The target is a bacterial limonene-1,2-epoxide hydrolase domain-containing protein: MAEPVEDPETIIREFCASWPERSVDRFLDFFTEDAVYHNMPLEPVTGKNGIREVLNLFLPAQEIEAEVVHLAARGNLVFTERIDRFRFGDKRVALPCAGVFEIRDGKIAAWRDYFDLATWQRQTA

The starting binder is a nanobody, numbered sequentially along its chain: EVQLVESGGGLVQPGGSLRLSCAASGVISGVIEVGWFRQAPGKGREFVATHERIFLNERTNYADSVKGRFTISRDNAGNSVYLQMNSLRAEDTAVYYCLFIALSIEDKGKEYHYWGQGTQVTVSS

Predicted complex (target, then binder):
Amino acid sequence: MAEPVEDPETIIREFCASWPERSVDRFLDFFTEDAVYHNMPLEPVTGKNGIREVLNLFLPAQEIEAEVVHLAARGNLVFTERIDRFRFGDKRVALPCAGVFEIRDGKIAAWRDYFDLATWQRQTA
Amino acid sequence: EVQLVESGGGLVQPGGSLRLSCAASGVISGVIEVGWFRQAPGKGREFVATHERIFLNERTNYADSVKGRFTISRDNAGNSVYLQMNSLRAEDTAVYYCLFIALSIEDKGKEYHYWGQGTQVTVSS
Repeated sequence: MAEPVEDPETIIREFCASWPERSVDRFLDFFTEDAVYHNMPLEPVTGKNGIREVLNLFLPAQEIEAEVVHLAARGNLVFTERIDRFRFGDKRVALPCAGVFEIRDGKIAAWRDYFDLATWQRQTA
Repeated sequence: EVQLVESGGGLVQPGGSLRLSCAASGVISGVIEVGWFRQAPGKGREFVATHERIFLNERTNYADSVKGRFTISRDNAGNSVYLQMNSLRAEDTAVYYCLFIALSIEDKGKEYHYWGQGTQVTVSS
């Protein structure tokens, strides 16, 4: 029985939809072993261990959702416009974000998120 | 089970300095706030200082009675917190407790408080 090869758009829609599960292992399973995760206001992290450290900063949020507003794919590249939503106690975040994903062998090999850091800082103050 | 271990307490003359340390015995994921509280004989536990970090936003708060004299700090790995106490006064005599507040990914963001065992600070001639 042949296994289907998921297209990059489906992979990223499933990735974003998985955020409310708040599963570190499930989240990491979307990535290649050498993936580069880059929140553009910060330095990039490489590999699943580095990504895990970043995940431990936001997956504990009491509410977490990646709302995909728009998505476009071209080959192995997926571009998203999202609103990333979080709740940390009485603080609620709705962060507009543009993300670029590079897919390799059905997994995320690179993830770059572009967003306004001051917006995050204001909403978490 | 992860435990918090304080150190650095002791006997010091008025005007002196002490540096308290608090280290977690293992990794505590999801720490959003660390702090110090103190309890003098015959009194309730009172707030001294906190450091909050929610992803990219950081904030410190101090009790009015210690502002300008005490400084809270946290190592980059997040497993240790410190309290530099300068210009110590007799009224600073107390048992000092560290506190870590974490949100648990596994328990859907449930808030957990980790308290240390306490370290005695005595300011006396």

The target site offers hydrophobic side chains, including Leu42, Leu57, Phe58, Leu59, Pro60, Phe88, Phe115, Leu117 and Trp120. Alongside them lie polar Gln62, Gln121 and Thr124 and positively charged Arg22 and Lys91. The nanobody engages it through its CDR2 and CDR3 loops. All structures and outcomes here are computed predictions, untested by experiment.

## Variant 1: position 57

In CDR2, asparagine 57 changes to glycine. The asparagine rests against target Gln121 and hydrogen-bonds to Thr124. With this replacement, the binder is predicted to bind far more tightly, and it becomes the running best.

Glycine only grazes target Trp120 and Gln121, but binder Phe55 now reaches target Phe86, and binder Arg59 bonds to the target backbone. Removing the side chain probably lets the loop settle more comfortably.

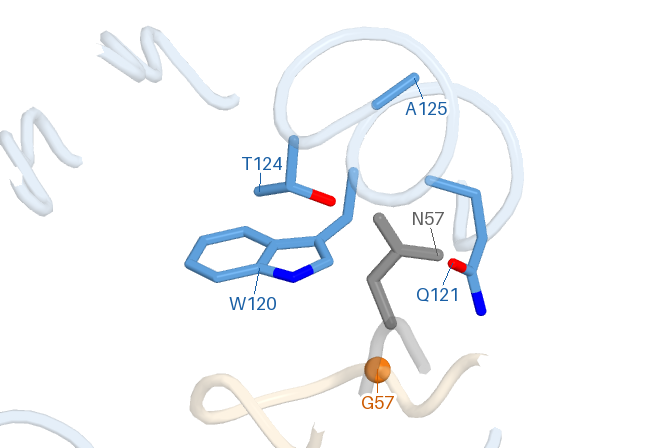
Asparagine 57 (gray) to glycine (orange), with target Trp120, Gln121, Thr124 and Ala125 in blue. Here and below, any dashes link polar atoms that lie close in one sampled model; a bond that most other predictions lack is treated as absent in the text.

## Variant 2: positions 57 and 109

Glycine 57 changes to threonine, and CDR3 glycine 109 to tyrosine. The first grazes target Trp120 and Gln121, while the second's backbone hydrogen-bonds to target Gln62. Summed up briefly, the prediction is far worse.

Thr57 hydrogen-bonds to target Trp120 and Thr124, but Tyr109 loses the backbone bond. Either side chain may disturb a loop shape that glycine allows.

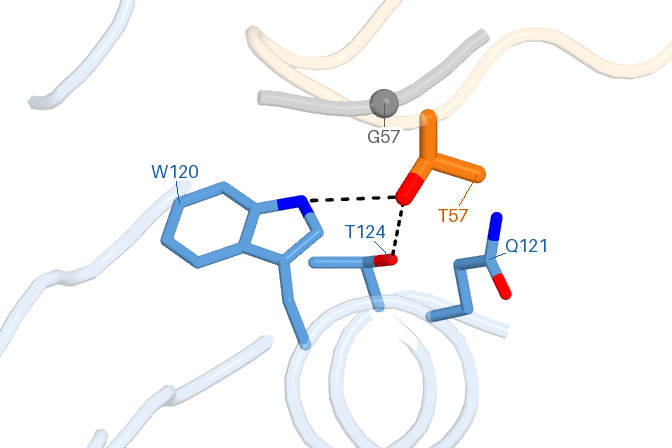
Glycine 57 to threonine, with target Trp120, Gln121 and Thr124.

## Variant 3: positions 30 and 109

CDR1 glycine 30, which brushes target Asn56 and Pro60, changes to serine, and glycine 109, bonded to target Gln62, to lysine. Should these replacements be adopted, the target is expected to be held far more weakly.

The binder cannot be placed reliably, so contacts offer no explanation. Losing Gly109, as in variant 2, is one suspect.

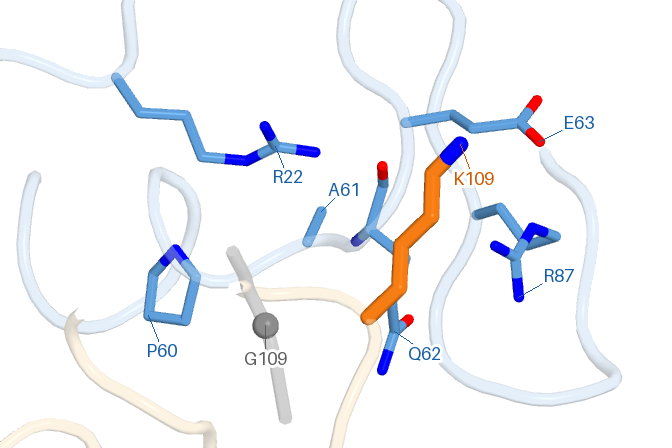
Glycine 109 to lysine, overlaid on the earlier pose, with target Arg22, Gln62 and Glu63.

## Variant 4: positions 52 and 59

In CDR2, glutamate 52 changes to alanine and arginine 59 to tyrosine. The glutamate forms a salt bridge with target Lys91. The arginine sits near that lysine, touches target Ala125 and bonds to the backbone of Gln121 and Thr124. Benchmarked against the running best, this variant ranks lower for predicted binding.

Ala52 makes no lasting contact, and Tyr59 keeps only target Ala125. The lost polar interactions plausibly outweigh any relief of repulsion between positive charges.

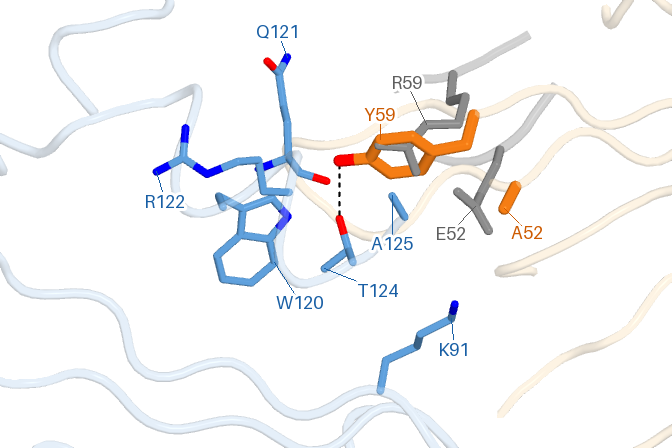
Arginine 59 to tyrosine and glutamate 52 to alanine, with target Lys91, Gln121, Thr124 and Ala125.

## Variant 5: positions 55 and 59

CDR2 phenylalanine 55, lying against target Leu57, Phe58, Phe86 and Trp120, changes to glycine. Arginine 59, bonded to the target backbone and close to Lys91, changes to asparagine. As I read the prediction, the pair is a gain for binding, and both join Gly57 in the running best.

Gly55 contributes little contact, but binder Leu56 gains target Phe58 and Leu117. Asn59 hydrogen-bonds to target Gln121 and the Thr124 backbone. Repacking and removal of the like charge may both help, though their effects cannot be separated.

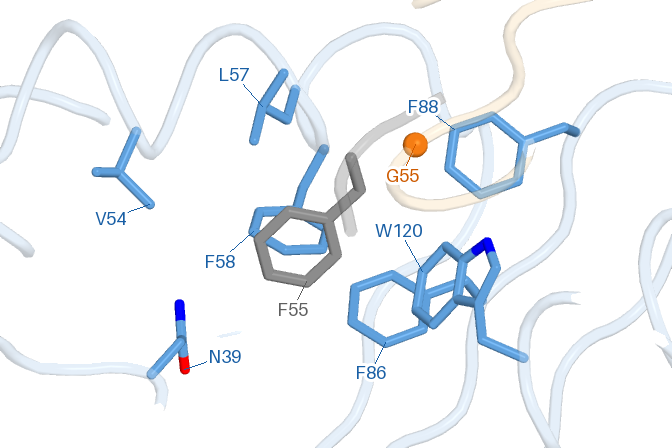
Phenylalanine 55 to glycine, with target Leu57, Phe58, Phe86 and Trp120.

## Variant 6: positions 55 and 56

Glycine 55, which skims target Leu57, Phe88 and Trp120, changes to arginine. Leucine 56, nestled among target Phe58, Phe115, Leu117 and Trp120, changes to valine. Swapping these in is predicted to leave a far weaker binder.

No dependable pose emerges. A bulky charge probably suits this hydrophobic patch poorly, and valine may be too short to fill it.

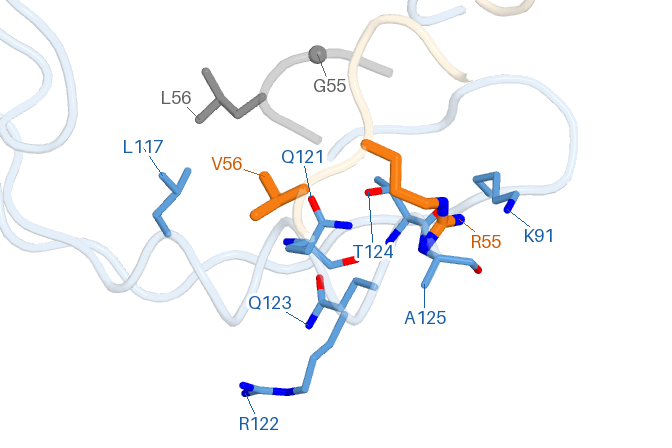
Leucine 56 to valine and glycine 55 to arginine, overlaid on the earlier pose, with target Lys91, Leu117 and Gln121.

## Variant 7: positions 30 and 54

Glycine 30, just touching target Pro60, changes to asparagine, and CDR2 isoleucine 54 to valine. The isoleucine contacts target Phe88, Lys91 and Thr124, and its backbone bonds to Trp120. With these replacements, the modelled binder appears to bind far less tightly.

Asn30 rests on target Pro60, Val54 no longer reaches target Lys91, and binder Leu103 leaves target Phe88. The smaller valine may loosen packing around that phenylalanine, although Asn30 could also be responsible.

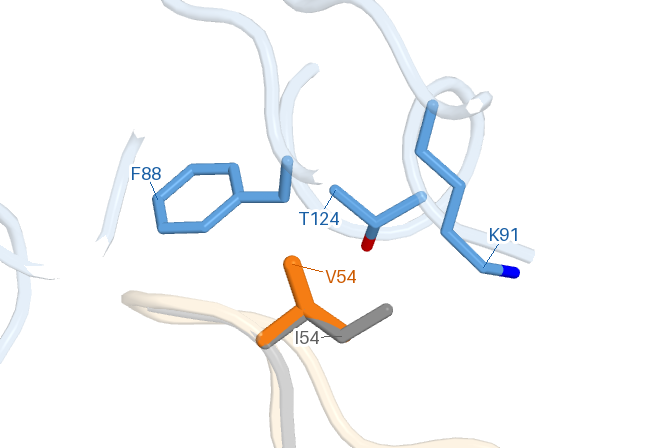
Isoleucine 54 to valine, with target Phe88, Lys91 and Thr124.

## Variant 8: positions 57 and 103

Glycine 57, lightly touching target Trp120, Gln121 and Thr124, changes to glutamate. CDR3 leucine 103, against target Pro60 and Phe88, changes to phenylalanine. My short verdict on the predicted binding is much worse.

Glu57 bonds to target Thr124, but binder Glu58 and Asn59 lose their hydrogen bonds to the target. Phe103 keeps only target Pro60. A side chain at 57 may crowd CDR2 against the target helix.

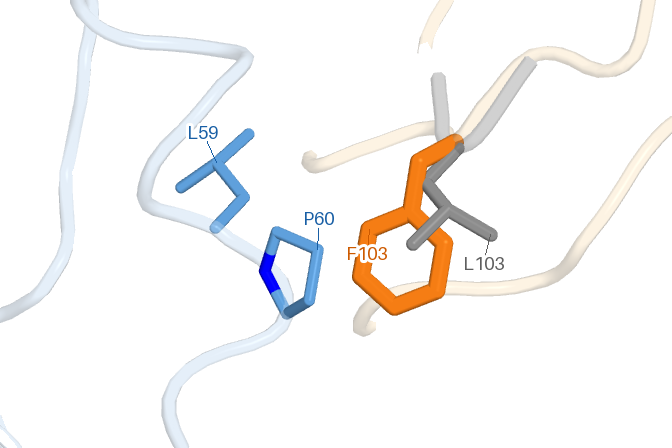
Leucine 103 to phenylalanine, with the old binder overlaid on the new pose, beside target Leu59 and Pro60.

## Variant 9: positions 54 and 57

Isoleucine 54, against target Phe88, Lys91 and Thr124, changes to valine, and glycine 57, beside target Trp120, to aspartate. Should both be adopted, the predicted hold on the target will be far weaker.

The binder shifts. Asp57 bonds to target Trp120 and Thr124, but Val54 retains only target Phe88, and binder Glu52 loses its salt bridge. New hydrogen bonds at 57 again seem unable to repay the surrounding disruption.

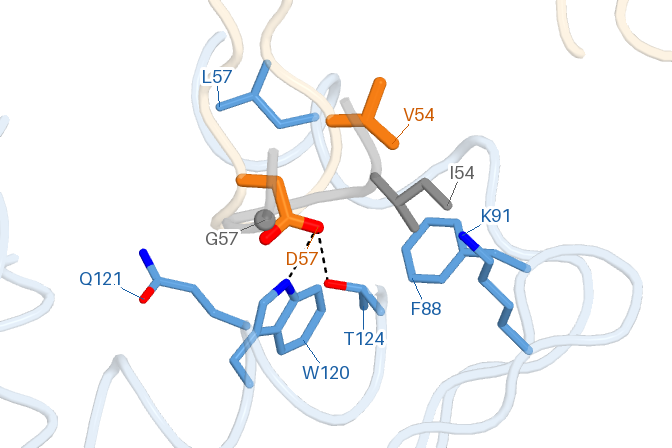
Isoleucine 54 to valine and glycine 57 to aspartate, with target Phe88, Lys91, Trp120 and Thr124.

## Variant 10: position 58

CDR2 glutamate 58, whose backbone hydrogen-bonds to target Gln121, changes to tyrosine. Set against the running best, this variant ranks far lower for computed binding.

Tyr58 only brushes target Thr124 and Ala125, while the binder's Glu52 salt bridge and Asn59 hydrogen bonds disappear. The ring may unsettle the loop, so a side chain can matter even where the backbone makes the contact.

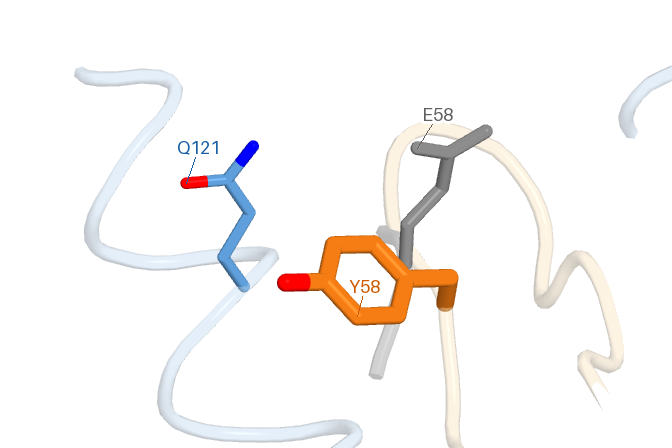
Glutamate 58 to tyrosine, with target Gln121.

## Variant 11: positions 55 and 103

Glycine 55, skimming target Leu57, Phe88 and Trp120, changes to arginine, and leucine 103, on target Pro60 and Phe88, to valine. The way I see it, this is a large loss for predicted binding.

The pose is too uncertain to interpret. Arginine 55, shared with variant 6, is a likely culprit, though shortening residue 103 may contribute.

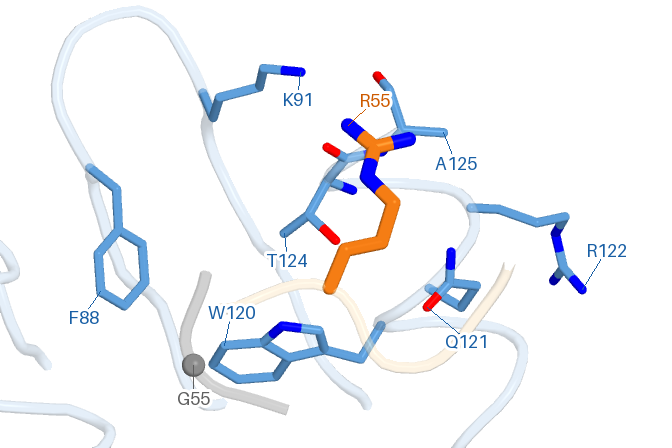
Glycine 55 to arginine, overlaid on the earlier pose, with target Phe88, Lys91 and Trp120.

## Variant 12: position 54

Isoleucine 54, touching target Phe88, Lys91 and Thr124, changes to leucine. Swapping it in is expected to leave about as good a binder, so the running best keeps isoleucine.

Leu54 retains target Phe88, Thr124 and the backbone bond to Trp120, but loses Lys91. That contact therefore seems dispensable, and hydrophobic volume may matter more than exact branching.

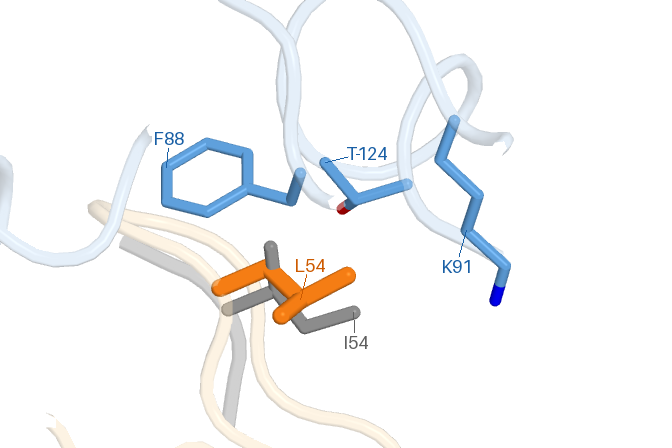
Isoleucine 54 to leucine, with target Phe88, Lys91 and Thr124.

## Variant 13: position 105

CDR3 isoleucine 105, resting on target Leu59 and Pro60, changes to glycine. With this replacement, the binder is predicted to bind less tightly.

Gly105 scarcely reaches target Leu59, and the binder moves. CDR1 gains hydrogen bonds to target Glu53, but CDR2 loses the Glu52 salt bridge and Ile54 backbone bond. The hydrophobic side chain at 105 probably steadies the whole orientation.

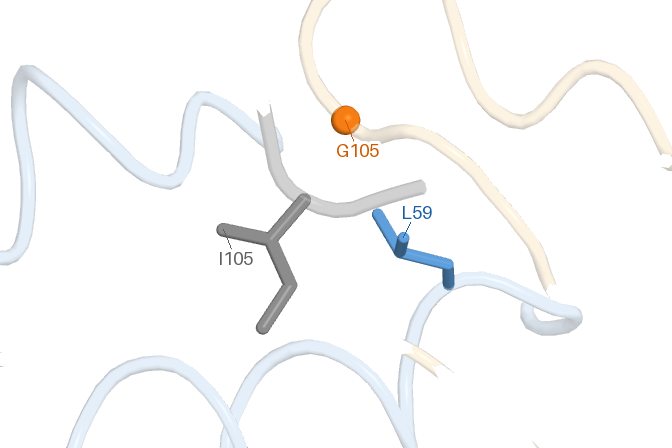
Isoleucine 105 to glycine, with the old binder overlaid on the new pose, beside target Leu59.

## Variant 14: positions 59 and 109

Asparagine 59, hydrogen-bonded to target Gln121 and Thr124, changes to isoleucine, and glycine 109, bonded to target Gln62, to threonine. In two words, the prediction is far worse.

No trustworthy placement is available to explain this. Isoleucine's side chain cannot hydrogen-bond, and threonine may restrict the CDR3 backbone, so either could contribute.

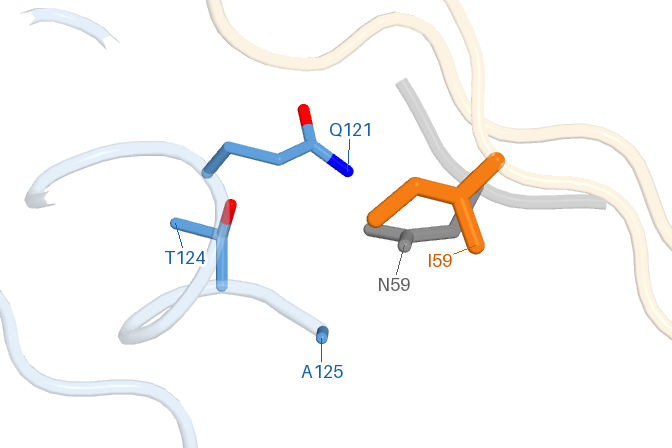
Asparagine 59 to isoleucine, overlaid on the earlier pose, with target Gln121, Thr124 and Ala125.

## Variant 15: positions 56 and 103

Leucine 56, among target Phe58, Phe115, Leu117 and Trp120, changes to methionine. Leucine 103, on target Pro60 and Phe88, changes to phenylalanine. Should this pair be adopted, the target is predicted to be held more tightly, so both enter the running best.

Both keep their partners, with Met56 adding target Leu42 and Phe103 adding target Gly89. Fuller hydrophobic packing apparently outweighs the hydrogen bonds that binder Glu58 and Asn59 lose. Neither replacement earns sole credit, but the result points to Glu57 as variant 8's likelier problem.

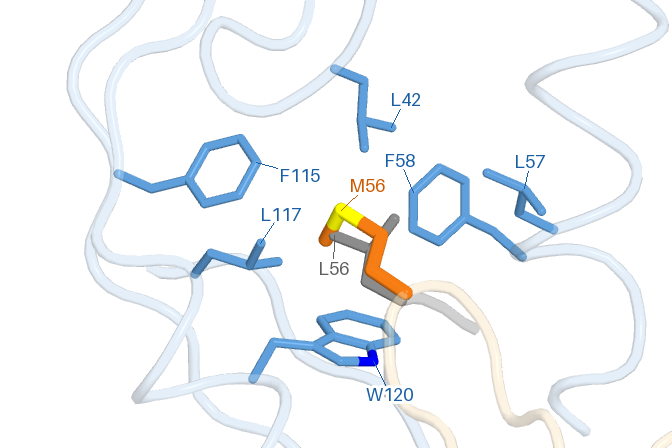
Leucine 56 to methionine, with target Leu42, Phe58, Phe115, Leu117 and Trp120.

## What this target wants

The overall best is variant 15: EVQLVESGGGLVQPGGSLRLSCAASGVISGVIEVGWFRQAPGKGREFVATHERIGMGENTNYADSVKGRFTISRDNAGNSVYLQMNSLRAEDTAVYYCLFIAFSIEDKGKEYHYWGQGTQVTVSS

It carries Gly55, Met56, Gly57, Asn59 and Phe103, has a confidently modelled interface, and is predicted to bind far better than the start.

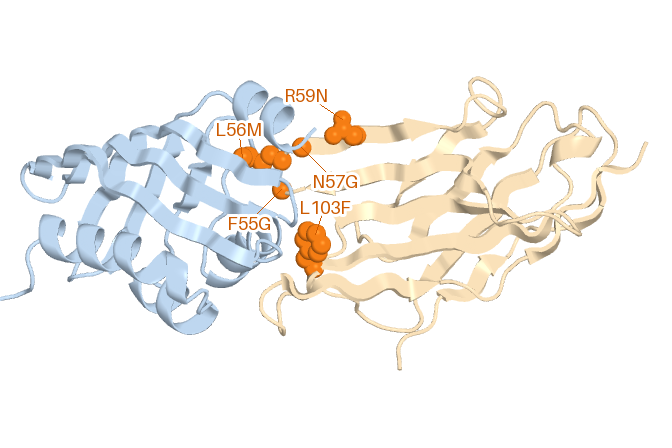
The final complex, with the target pale blue, the binder pale orange and side chains that differ from the start as orange spheres.

The predictions favor hydrophobic anchors on both loops. In CDR2, that means isoleucine or leucine at 54 against target Phe88, and a long, flexible side chain at 56 among target Phe58, Phe115 and Trp120. In CDR3, it means bulky nonpolar residues at 103 and 105 around target Pro60, with Phe103 favored in the company of Met56.

They also favor glycine at 57, the clearest single gain, and Gly55 paired with neutral, polar Asn59. The binder does best keeping Glu58, Glu52 opposite target Lys91, and Gly109 beside target Gln62.

The predictions discourage tyrosine at 58 and glycine at 105. They also argue against arginine at 55, valine at 54 and added side chains at 57 or 109, though that evidence comes mostly from paired replacements.